Scientist: The target is bacterial 1-(5-phosphoribosyl)-5-[(5-phosphoribosylamino)methylideneamino] imidazole-4-carboxamide isomerase.

Target sequence: MLILPAIDLIDGRTVRLSQGDYDRKTDYGLDPVEVARGFEAEGAEWLHVVDLDGAKAGSPQNLAVLRAIAQATDLRIEFGGGLRDTAAIEAALNAGAARVVLGSRLAQDLEFAEEVFSRYGERVVAGIDTRNGLVAVHGWLDTGEMRGTELARRLQALGCRRVITTDIAKDGSLEGPDLQGLIDMADAVSIPVIASGGVSNLADLKALKALPAPGVEGVITGKALYEGRFTLAEALAV

Starting nanobody, numbered sequentially along its chain: QVQLVESGGGLVQVGGSLRLSCVVSGSSFVIAIIGWYRQAPGKRREMVADIAMEGFTDYAGSVKGRFTISRDNAKKTSYLQMNNVKPEDTGVYYCRLRRAGDYWGQGTQVTVSS

Predicted complex (target, then binder):
């Protein structure tokens, strides 16, 4: 099972995962390049990078940081946040991302989804955020609610090659992953599924590895690493 | 090659204060879990405090409220601020770096005089 350590970016710095005061001289967040080098030294092969400024703005805001990480390490980087058109996708790939993560635009515009899957293939990953199994985005073509598994089936039919599924209620929590939701997603599609949200300890990683869901290829971990619930080396050894 | 060098130990009076330092070289410091452990004569080495990447801390119950662990990523240094020390705080204090391996310093002696 692949372990993808996460770096979330605000103002060009790694975001603190819990509420805390910033020391203006020492604590605007961690240096993302030093964090990436540390993860590489621990044996990471992939890095999950989220441009939170980009997600808020609707366009990438931290491409300079992405480029710096790509220049400083040999990590394969998946990058997301604010990638809403092919110009933004190209900018992230040119900055050094091995693949990009697209979110709500794929659910909102299936013609766009088909175009990017056809053009970029494996270099585009669909990010599907759910709450209680329902897709957590606006602007659906249908007027009803859609299950994350149904969106994944539709995107696969349009050429999607990989899905990251996030339970929003568990994202940034230490309450454990949604194991049944991951089984359901892996059953719904034949493309690789990457788990996101809720990992709190090594037992959760062992449970994910033991799932009767071979389509779950990996897991993104952030808060648990940053809070010291385990080291990356310990996670990789599971 | 990873090296941990503790300093700042010595003699301190009961109720006094002492600050220990651990300088780390040869390793990425920012992603490591840094700990302080202590060993009194004839006793097992015990955890005193841990600090994670974003400054999340954990303390042994016997030192909580009296000791403060901190880290300076730019200097690759961890500090243990010991306040209101007690005779039972006497021992050799070890810095621990936990990452791809488990690394220990050689220790620094703290002696609390009554």
């Amino acid at each position: 099972m692949l372990i993808l350590p996460a770096i979330d970016l605000i103002d060009g710095r790694t975001v603190r995962l819990s509420q805390g005061d910033y020391d203006r001289k020492t604590d605007y967040g961690l240096d993302p390049v030093e964090v990436a080098r540390g993860f590489e030294a621990e044996g990471a092969e992939w890095l999950h990078v989220v441009d939170l400024d980009g997600a808020k703005a609707g366009s990438p805001q931290n491409l300079a940081v992405l480029r710096a990480i790509a220049q400083a390490t040999d990590l394969r980087i998946e990058f997301g946040g604010g990638l809403r058109d092919t110009a933004a996708i190209e900018a992230a790939l040119n900055a050094g991302a091995a693949r990009v993560v697209l979110g709500s635009r794929l659910a909102q515009d299936l013609e766009f989804a088909e175009e990017v899957f056809s053009r970029y293939g494996e270099r585009v990953v669909a990010g599907i955020d759910t709450r209680n199994g329902l897709v957590a985005v606006h602007g659906w073509l249908d007027t009803g609610e859609m299950r994350g598994t149904e969106l994944a089936r539709r995107l696969q039919a349009l050429g999607c090659r990989r899905v990251i599924t996030t339970d929003i209620a568990k994202d940034g929590s230490l309450e454990g992953p949604d194991l049944q939701g991951l089984i359901d997603m892996a059953d719904a599609v034949s493309i690789p599924v990457i788990a996101s949200g809720g990992v709190s300890n090594l037992a959760d990683l062992k449970a994910l590895k033991a799932l009767p869901a071979p389509g779950v290829e990996g897991v993104i971990t952030g808060k648990a690493l940053y809070e010291g619930r385990f080291t990356l080396a310990e996670a990789l050894a599971v | 090659q990873v090296q941990l060098v503790e300093s700042g130990g010595g003699l301190v009076q009961v109720g006094g204060s002492l600050r220990l330092s651990c300088v780390v070289s040869g390793s990425s410091f920012v992603i490591a879990i840094i700990g302080w452990y202590r060993q009194a004569p004839g006793k097992r080495r015990e955890m005193v405090a841990d600090i994670a990447m974003e400054g999340f801390t954990d303390y042994a119950g016997s030192v909580k409220g009296r000791f403060t662990i901190s880290r300076d990523n730019a200097k690759k240094t961890s500090y243990l601020q010991m306040n209101n020390v007690k005779p039972e705080d006497t021992g050799v204090y070890y810095c621990r770096l936990r990452r791809a391996g488990d690394y220990w310093g050689q220790g620094t002696q703290v002696t609390v005089s009554s």

Colleague: All the structures and binding changes we discuss are computed predictions, not measurements.

Scientist: Imagine changing the binder's alanine 52 to valine and methionine 53 to aspartate. How would affinity compare?

Colleague: Predicted affinity is far lower. In the parent sequence, our best design so far, Ala52 touches target Glu227, while Met53 nestles against target Leu30, Val35, Phe39 and Tyr226. The variant has no reliable placement. A charge probably suits that hydrophobic patch poorly, though valine may contribute too.

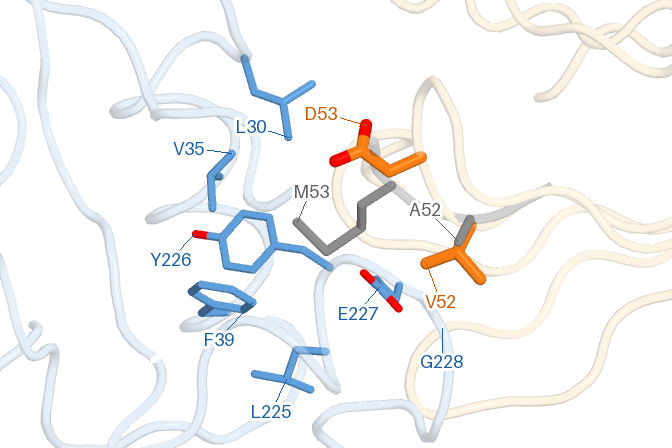
Alanine 52 to valine and methionine 53 to aspartate, overlaid on the parent pose near target Phe39, Tyr226 and Glu227, with old side chains gray, new ones orange and target residues blue. The close-ups each come from a single predicted structure, whose polar contacts are dashed; a bond that most other predictions lack is treated as absent in the text.

Scientist: Any binding benefit from glutamate 54 to aspartate with arginine 98 to serine?

Colleague: None, it's a large predicted liability. Binder Glu54 originally makes a backbone hydrogen bond with target Tyr226, and Arg98 a salt bridge with target Glu234. Serine cannot supply that charge, but with two substitutions and an uncertain pose, the cause stays open.

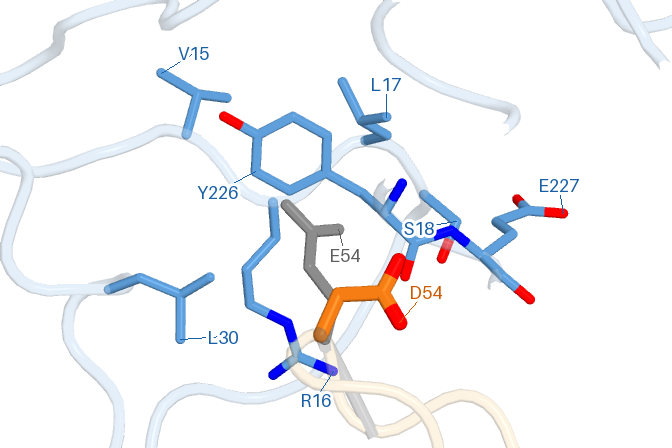
Glutamate 54 to aspartate, overlaid on the parent pose near target Arg16 and Tyr226.

Scientist: Would arginine 98 to threonine alone hurt binding?

Colleague: Yes, it's predicted to hurt badly, leaving no convincing bound arrangement. Threonine is short and neutral, which suggests this CDR3 position needs arginine's reach and charge to pair with target Glu234.

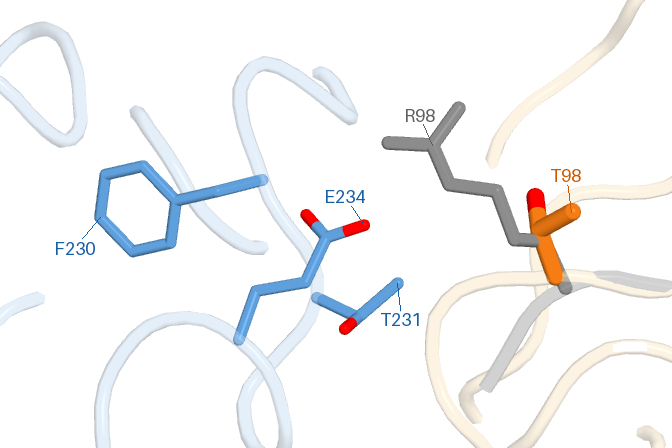
Arginine 98 to threonine, overlaid on the parent pose near target Glu234.

Scientist: Does the variant with isoleucine 33 to leucine and alanine 100 to glycine bind more tightly?

Colleague: No, less tightly, as modelled. Binder Leu33 still meets target Gly228 and Thr231. Gly100 keeps the backbone hydrogen bond to target Glu42 but, lacking alanine's methyl, loses the packing there. Binder Met53 also loses its backbone bond with target Tyr226. Either substitution could be responsible.

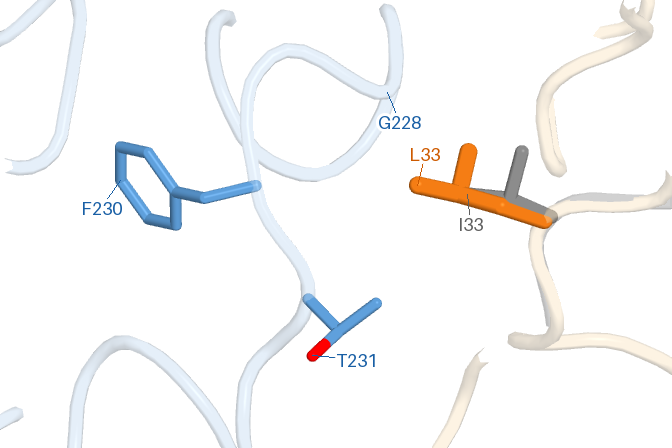
Isoleucine 33 to leucine beside target Gly228, Phe230 and Thr231.

Scientist: How would you rate glutamate 54 to lysine?

Colleague: Harmful, by the prediction. Lysine lies against target Tyr28 and Leu30 instead of Tyr226, and binder residues 53 and 54 both lose their backbone bonds to that Tyr226. The new contacts apparently don't compensate.

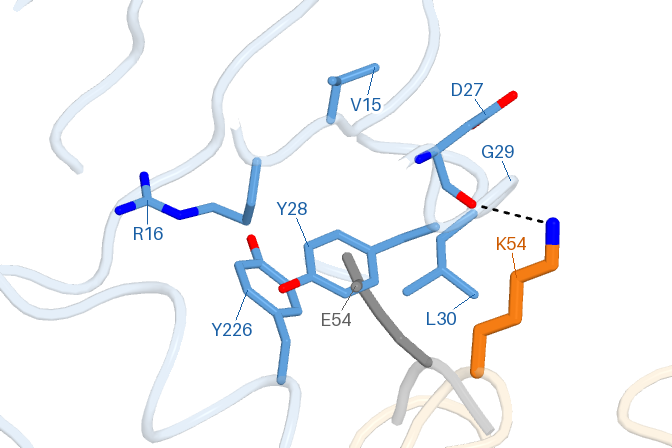
Glutamate 54 to lysine near target Tyr28, Leu30 and Tyr226.

Scientist: Suppose the only substitution is methionine 53 to phenylalanine. How does affinity compare?

Colleague: It's predicted to be much lower, and the binder can't be placed with confidence. Hydrophobicity alone seems insufficient: flexible methionine may fit among target Leu30, Val35, Phe39 and Tyr226 where a rigid ring cannot.

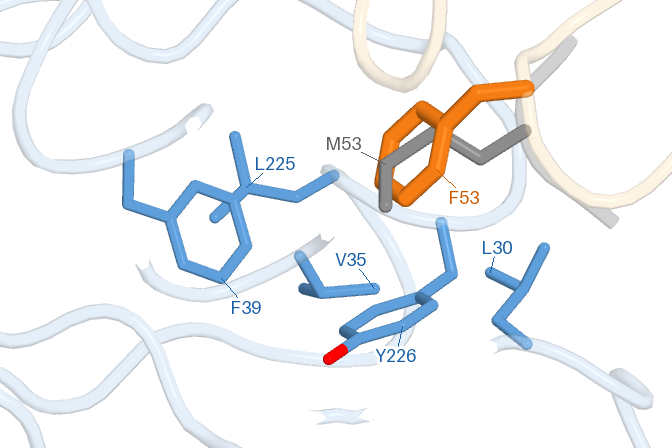
Methionine 53 to phenylalanine among target Leu30, Val35, Phe39 and Tyr226.

Scientist: Any benefit from glutamate 54 to phenylalanine with phenylalanine 56 to tyrosine?

Colleague: Yes, a predicted benefit, and both enter the parent sequence. Binder Phe54 spreads across target Thr14, Val15, Leu30 and Tyr226. Tyr56 keeps target Glu227 and trades Ser18 for Arg16. The backbone bonds to target Tyr226 disappear, so broader packing plausibly outweighs them, although neither substitution can be credited alone.

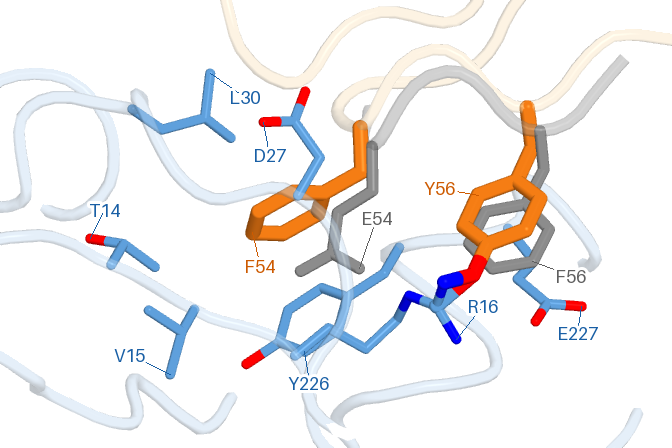
Glutamate 54 to phenylalanine and phenylalanine 56 to tyrosine near target Thr14, Arg16, Leu30 and Tyr226.

Scientist: Would isoleucine 31 to lysine with methionine 53 to serine hurt?

Colleague: Yes, severely, in the prediction, and no dependable pose emerges. In the parent sequence, Ile31 rests on target helix residues Val35, Gly38, Phe39 and Glu42, with Met53 on the adjoining patch. Putting charged and small polar side chains there probably strips away hydrophobic packing.

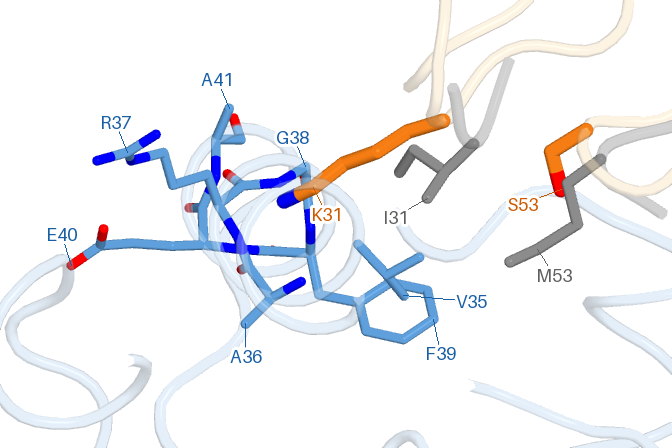
Isoleucine 31 to lysine and methionine 53 to serine, overlaid on the parent pose near target Val35, Gly38 and Phe39.

Scientist: Does the arginine 99 to serine variant bind more tightly?

Colleague: Yes, far more tightly, as computed, and it becomes the parent sequence. Arginine's salt bridge to target Glu42 goes, as does binder Ala100's backbone bond to it. Serine only grazes target Glu42, Thr231 and Ala233, while binder Phe54 gains target Tyr28. Those contacts don't explain so large a gain; perhaps less bulk lets the loop settle.

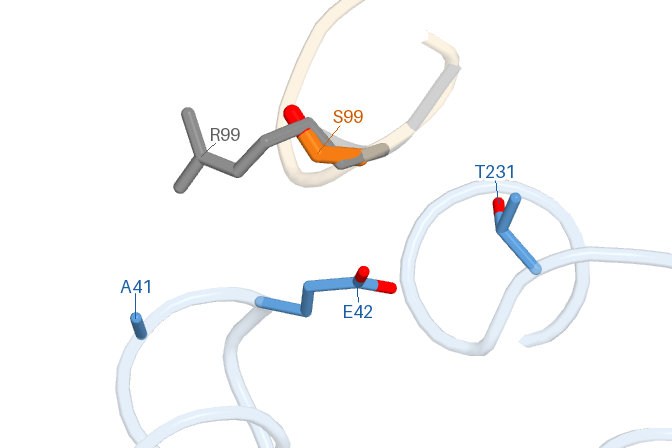
Arginine 99 to serine near target Ala41, Glu42 and Thr231.

Scientist: Rate alanine 100 to proline for me.

Colleague: It's expected to be harmful. Proline touches target Glu42 as alanine does. Binder Ser99 and Gly101 gain hydrogen bonds to that glutamate, while Ile31 loses contact with it. Proline's constrained backbone may cost more than the new bonds return.

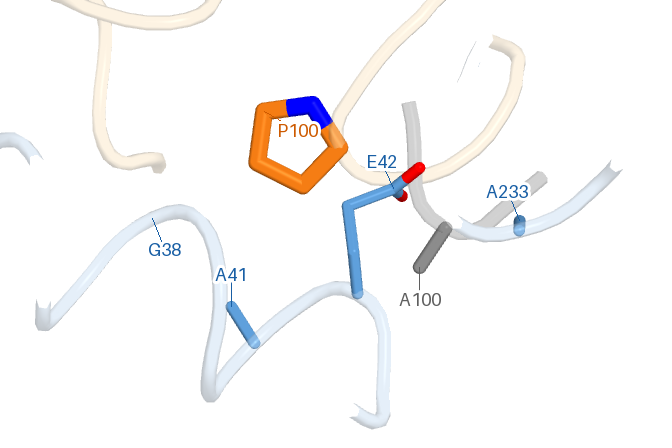
Alanine 100 to proline near target Ala41, Glu42 and Ala233.

Scientist: Picture isoleucine 33 to glutamine with phenylalanine 54 to tryptophan. What happens to affinity?

Colleague: Predicted affinity falls sharply. Polar Gln33 only brushes target Gly228 and Thr231, where isoleucine packs. Trp54 keeps target Thr14, Leu30 and Tyr226 and adds a backbone bond to the last, but loses Tyr28. Poorer packing at either site could account for it.

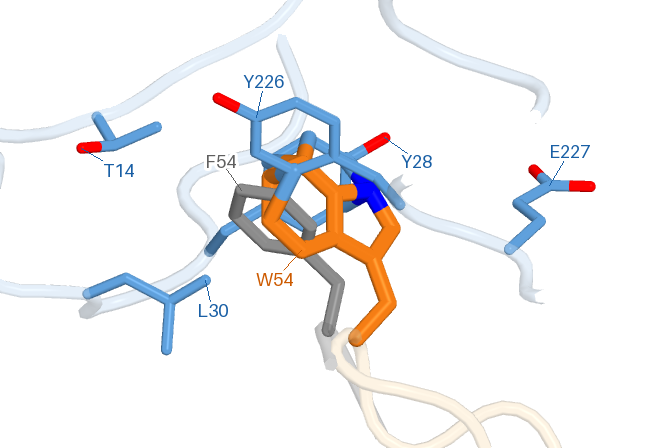
Phenylalanine 54 to tryptophan near target Thr14, Tyr28, Leu30 and Tyr226.

Scientist: Anything to gain from isoleucine 33 to leucine with alanine 100 to lysine?

Colleague: No, it's a major predicted liability. Binder Leu33 now scarcely reaches target Gly228 and Thr231. Lys100, like alanine, rests against target Glu42, forming no salt bridge despite its charge. Isoleucine's shape may matter, but this pair doesn't isolate it.

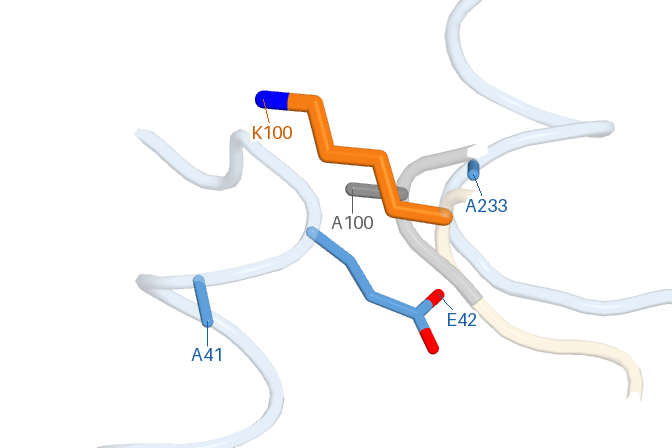
Alanine 100 to lysine near target Ala41, Glu42 and Ala233.

Scientist: Would alanine 52 to histidine hurt?

Colleague: Yes, it's predicted to hurt greatly. Histidine keeps alanine's contact with target Glu227 and adds Gly228. I infer crowding from the larger ring, since touching more residues needn't mean fitting better.

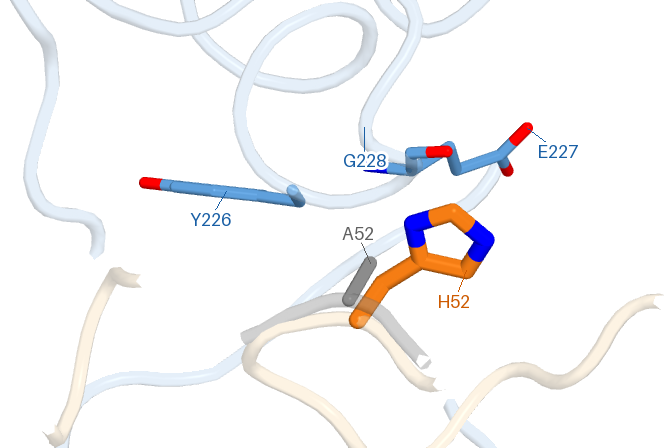
Alanine 52 to histidine beside target Tyr226, Glu227 and Gly228.

Scientist: Does alanine 52 to leucine tighten binding?

Colleague: No, modelled binding is much weaker. Leucine still touches target Glu227, but binder Ile33, Phe54 and Tyr56 lose target Thr231, Tyr28 and Glu227, respectively. Bulk here, polar or not, seems to spoil the fit.

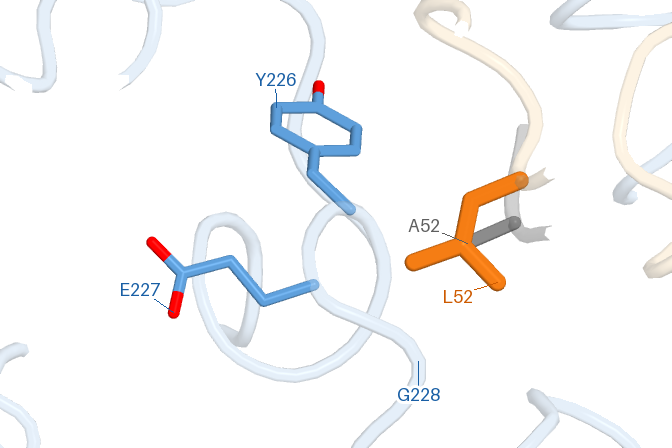
Alanine 52 to leucine beside target Tyr226, Glu227 and Gly228.

Scientist: How do you rate isoleucine 31 to leucine with phenylalanine 54 to tyrosine?

Colleague: Very harmful, according to the prediction. Binder residue 31 loses target Glu42, and residue 54 loses target Thr14 and Tyr28. Binder Val30 and Met53 also part from target Val35. Together, a shifted branch and an added hydroxyl appear to unsettle both CDR1 and CDR2.

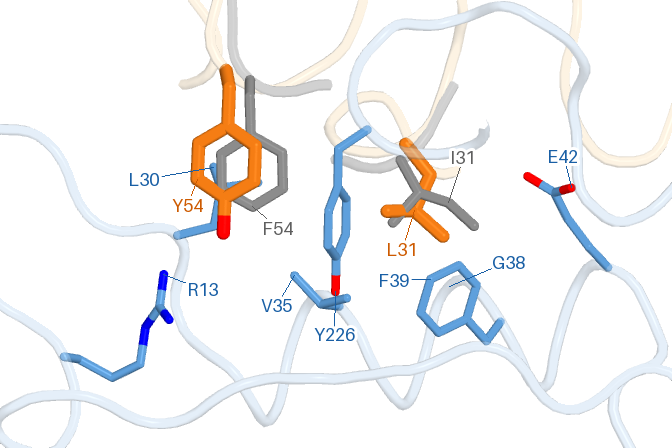
Isoleucine 31 to leucine and phenylalanine 54 to tyrosine near target Leu30, Val35, Glu42 and Tyr226.

Scientist: Imagine isoleucine 31 to threonine with glycine 55 to aspartate. How would affinity compare?

Colleague: Predicted affinity is higher, so both join the parent sequence. Thr31, branched like isoleucine, keeps target Val35, Gly38 and Phe39 and now hydrogen bonds to Glu42. Binder Ile33, Met53 and Tyr56 gain target Phe230, Phe39 and Tyr226, respectively, while binder Ala52 and Ala100 lose their contacts. Position 55 has no lasting contact before or after, but aspartate could influence the loop, so the credit stays shared.

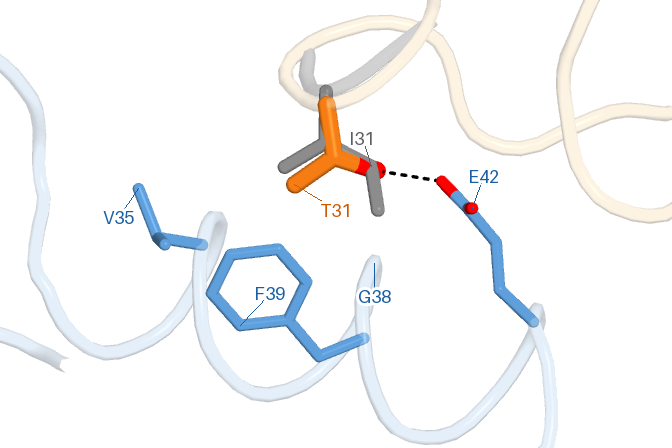
Isoleucine 31 to threonine beside target Val35, Gly38, Phe39 and Glu42.

Scientist: Any benefit from phenylalanine 54 to leucine with serine 99 to arginine?

Colleague: None, predicted binding is far worse. Leu54 retains target Arg16, Leu30 and Tyr226 but loses the ring's contacts with Thr14 and Val15. Arg99 engages more than serine, lying against target Glu42 with a backbone bond to Thr231. Binder Met53 regains its backbone bond, while Ile33 loses target Phe230. The result fits the earlier preference for serine, though losing the ring may also count.

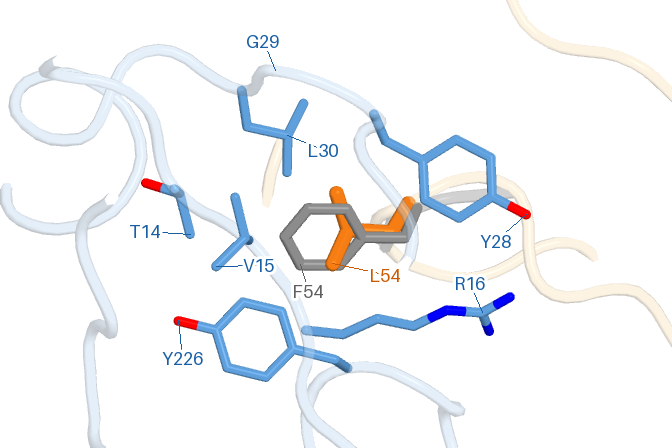
Phenylalanine 54 to leucine near target Thr14, Val15, Arg16, Leu30 and Tyr226.

Scientist: Which design is best overall?

Colleague: The one carrying Thr31, Phe54, Asp55, Tyr56 and Ser99, predicted to bind far better than the start: QVQLVESGGGLVQVGGSLRLSCVVSGSSFVTAIIGWYRQAPGKRREMVADIAMFDYTDYAGSVKGRFTISRDNAKKTSYLQMNNVKPEDTGVYYCRLRSAGDYWGQGTQVTVSS

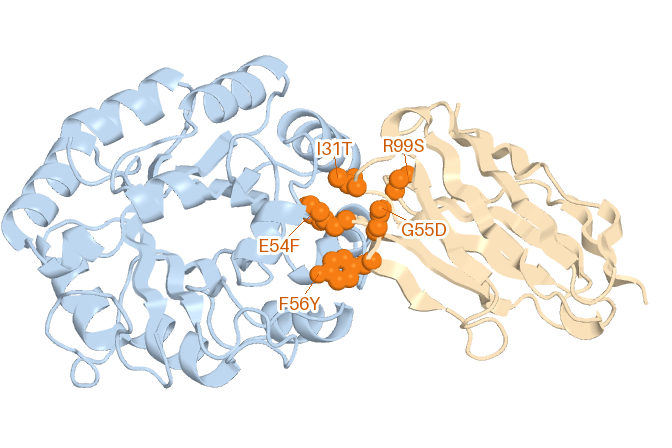
The final complex, with the target pale blue, the binder pale orange and side chains that differ from the start as orange spheres.

Scientist: So what does this target want from a binder?

Colleague: The predictions favor closely fitted packing on target Leu30, Val35, Phe39 and Tyr226, supplied by binder Val30, flexible Met53 and aromatic Phe54, with Ile33 against the target loop around Gly228. Around that, they favor three polar links: binder Thr31 to target Glu42, binder Tyr56 to target Arg16, and the salt bridge from binder Arg98 to target Glu234.

Single substitutions give the clearest guidance for the binder: keep Met53 and Arg98, keep positions 52 and 99 small, and avoid lysine at 54 or proline at 100. Paired ones caution against replacing Ile33 or Phe54. Extra contacts and nearby opposite charges don't reliably improve predicted binding, so the fit of the whole loop appears to matter more.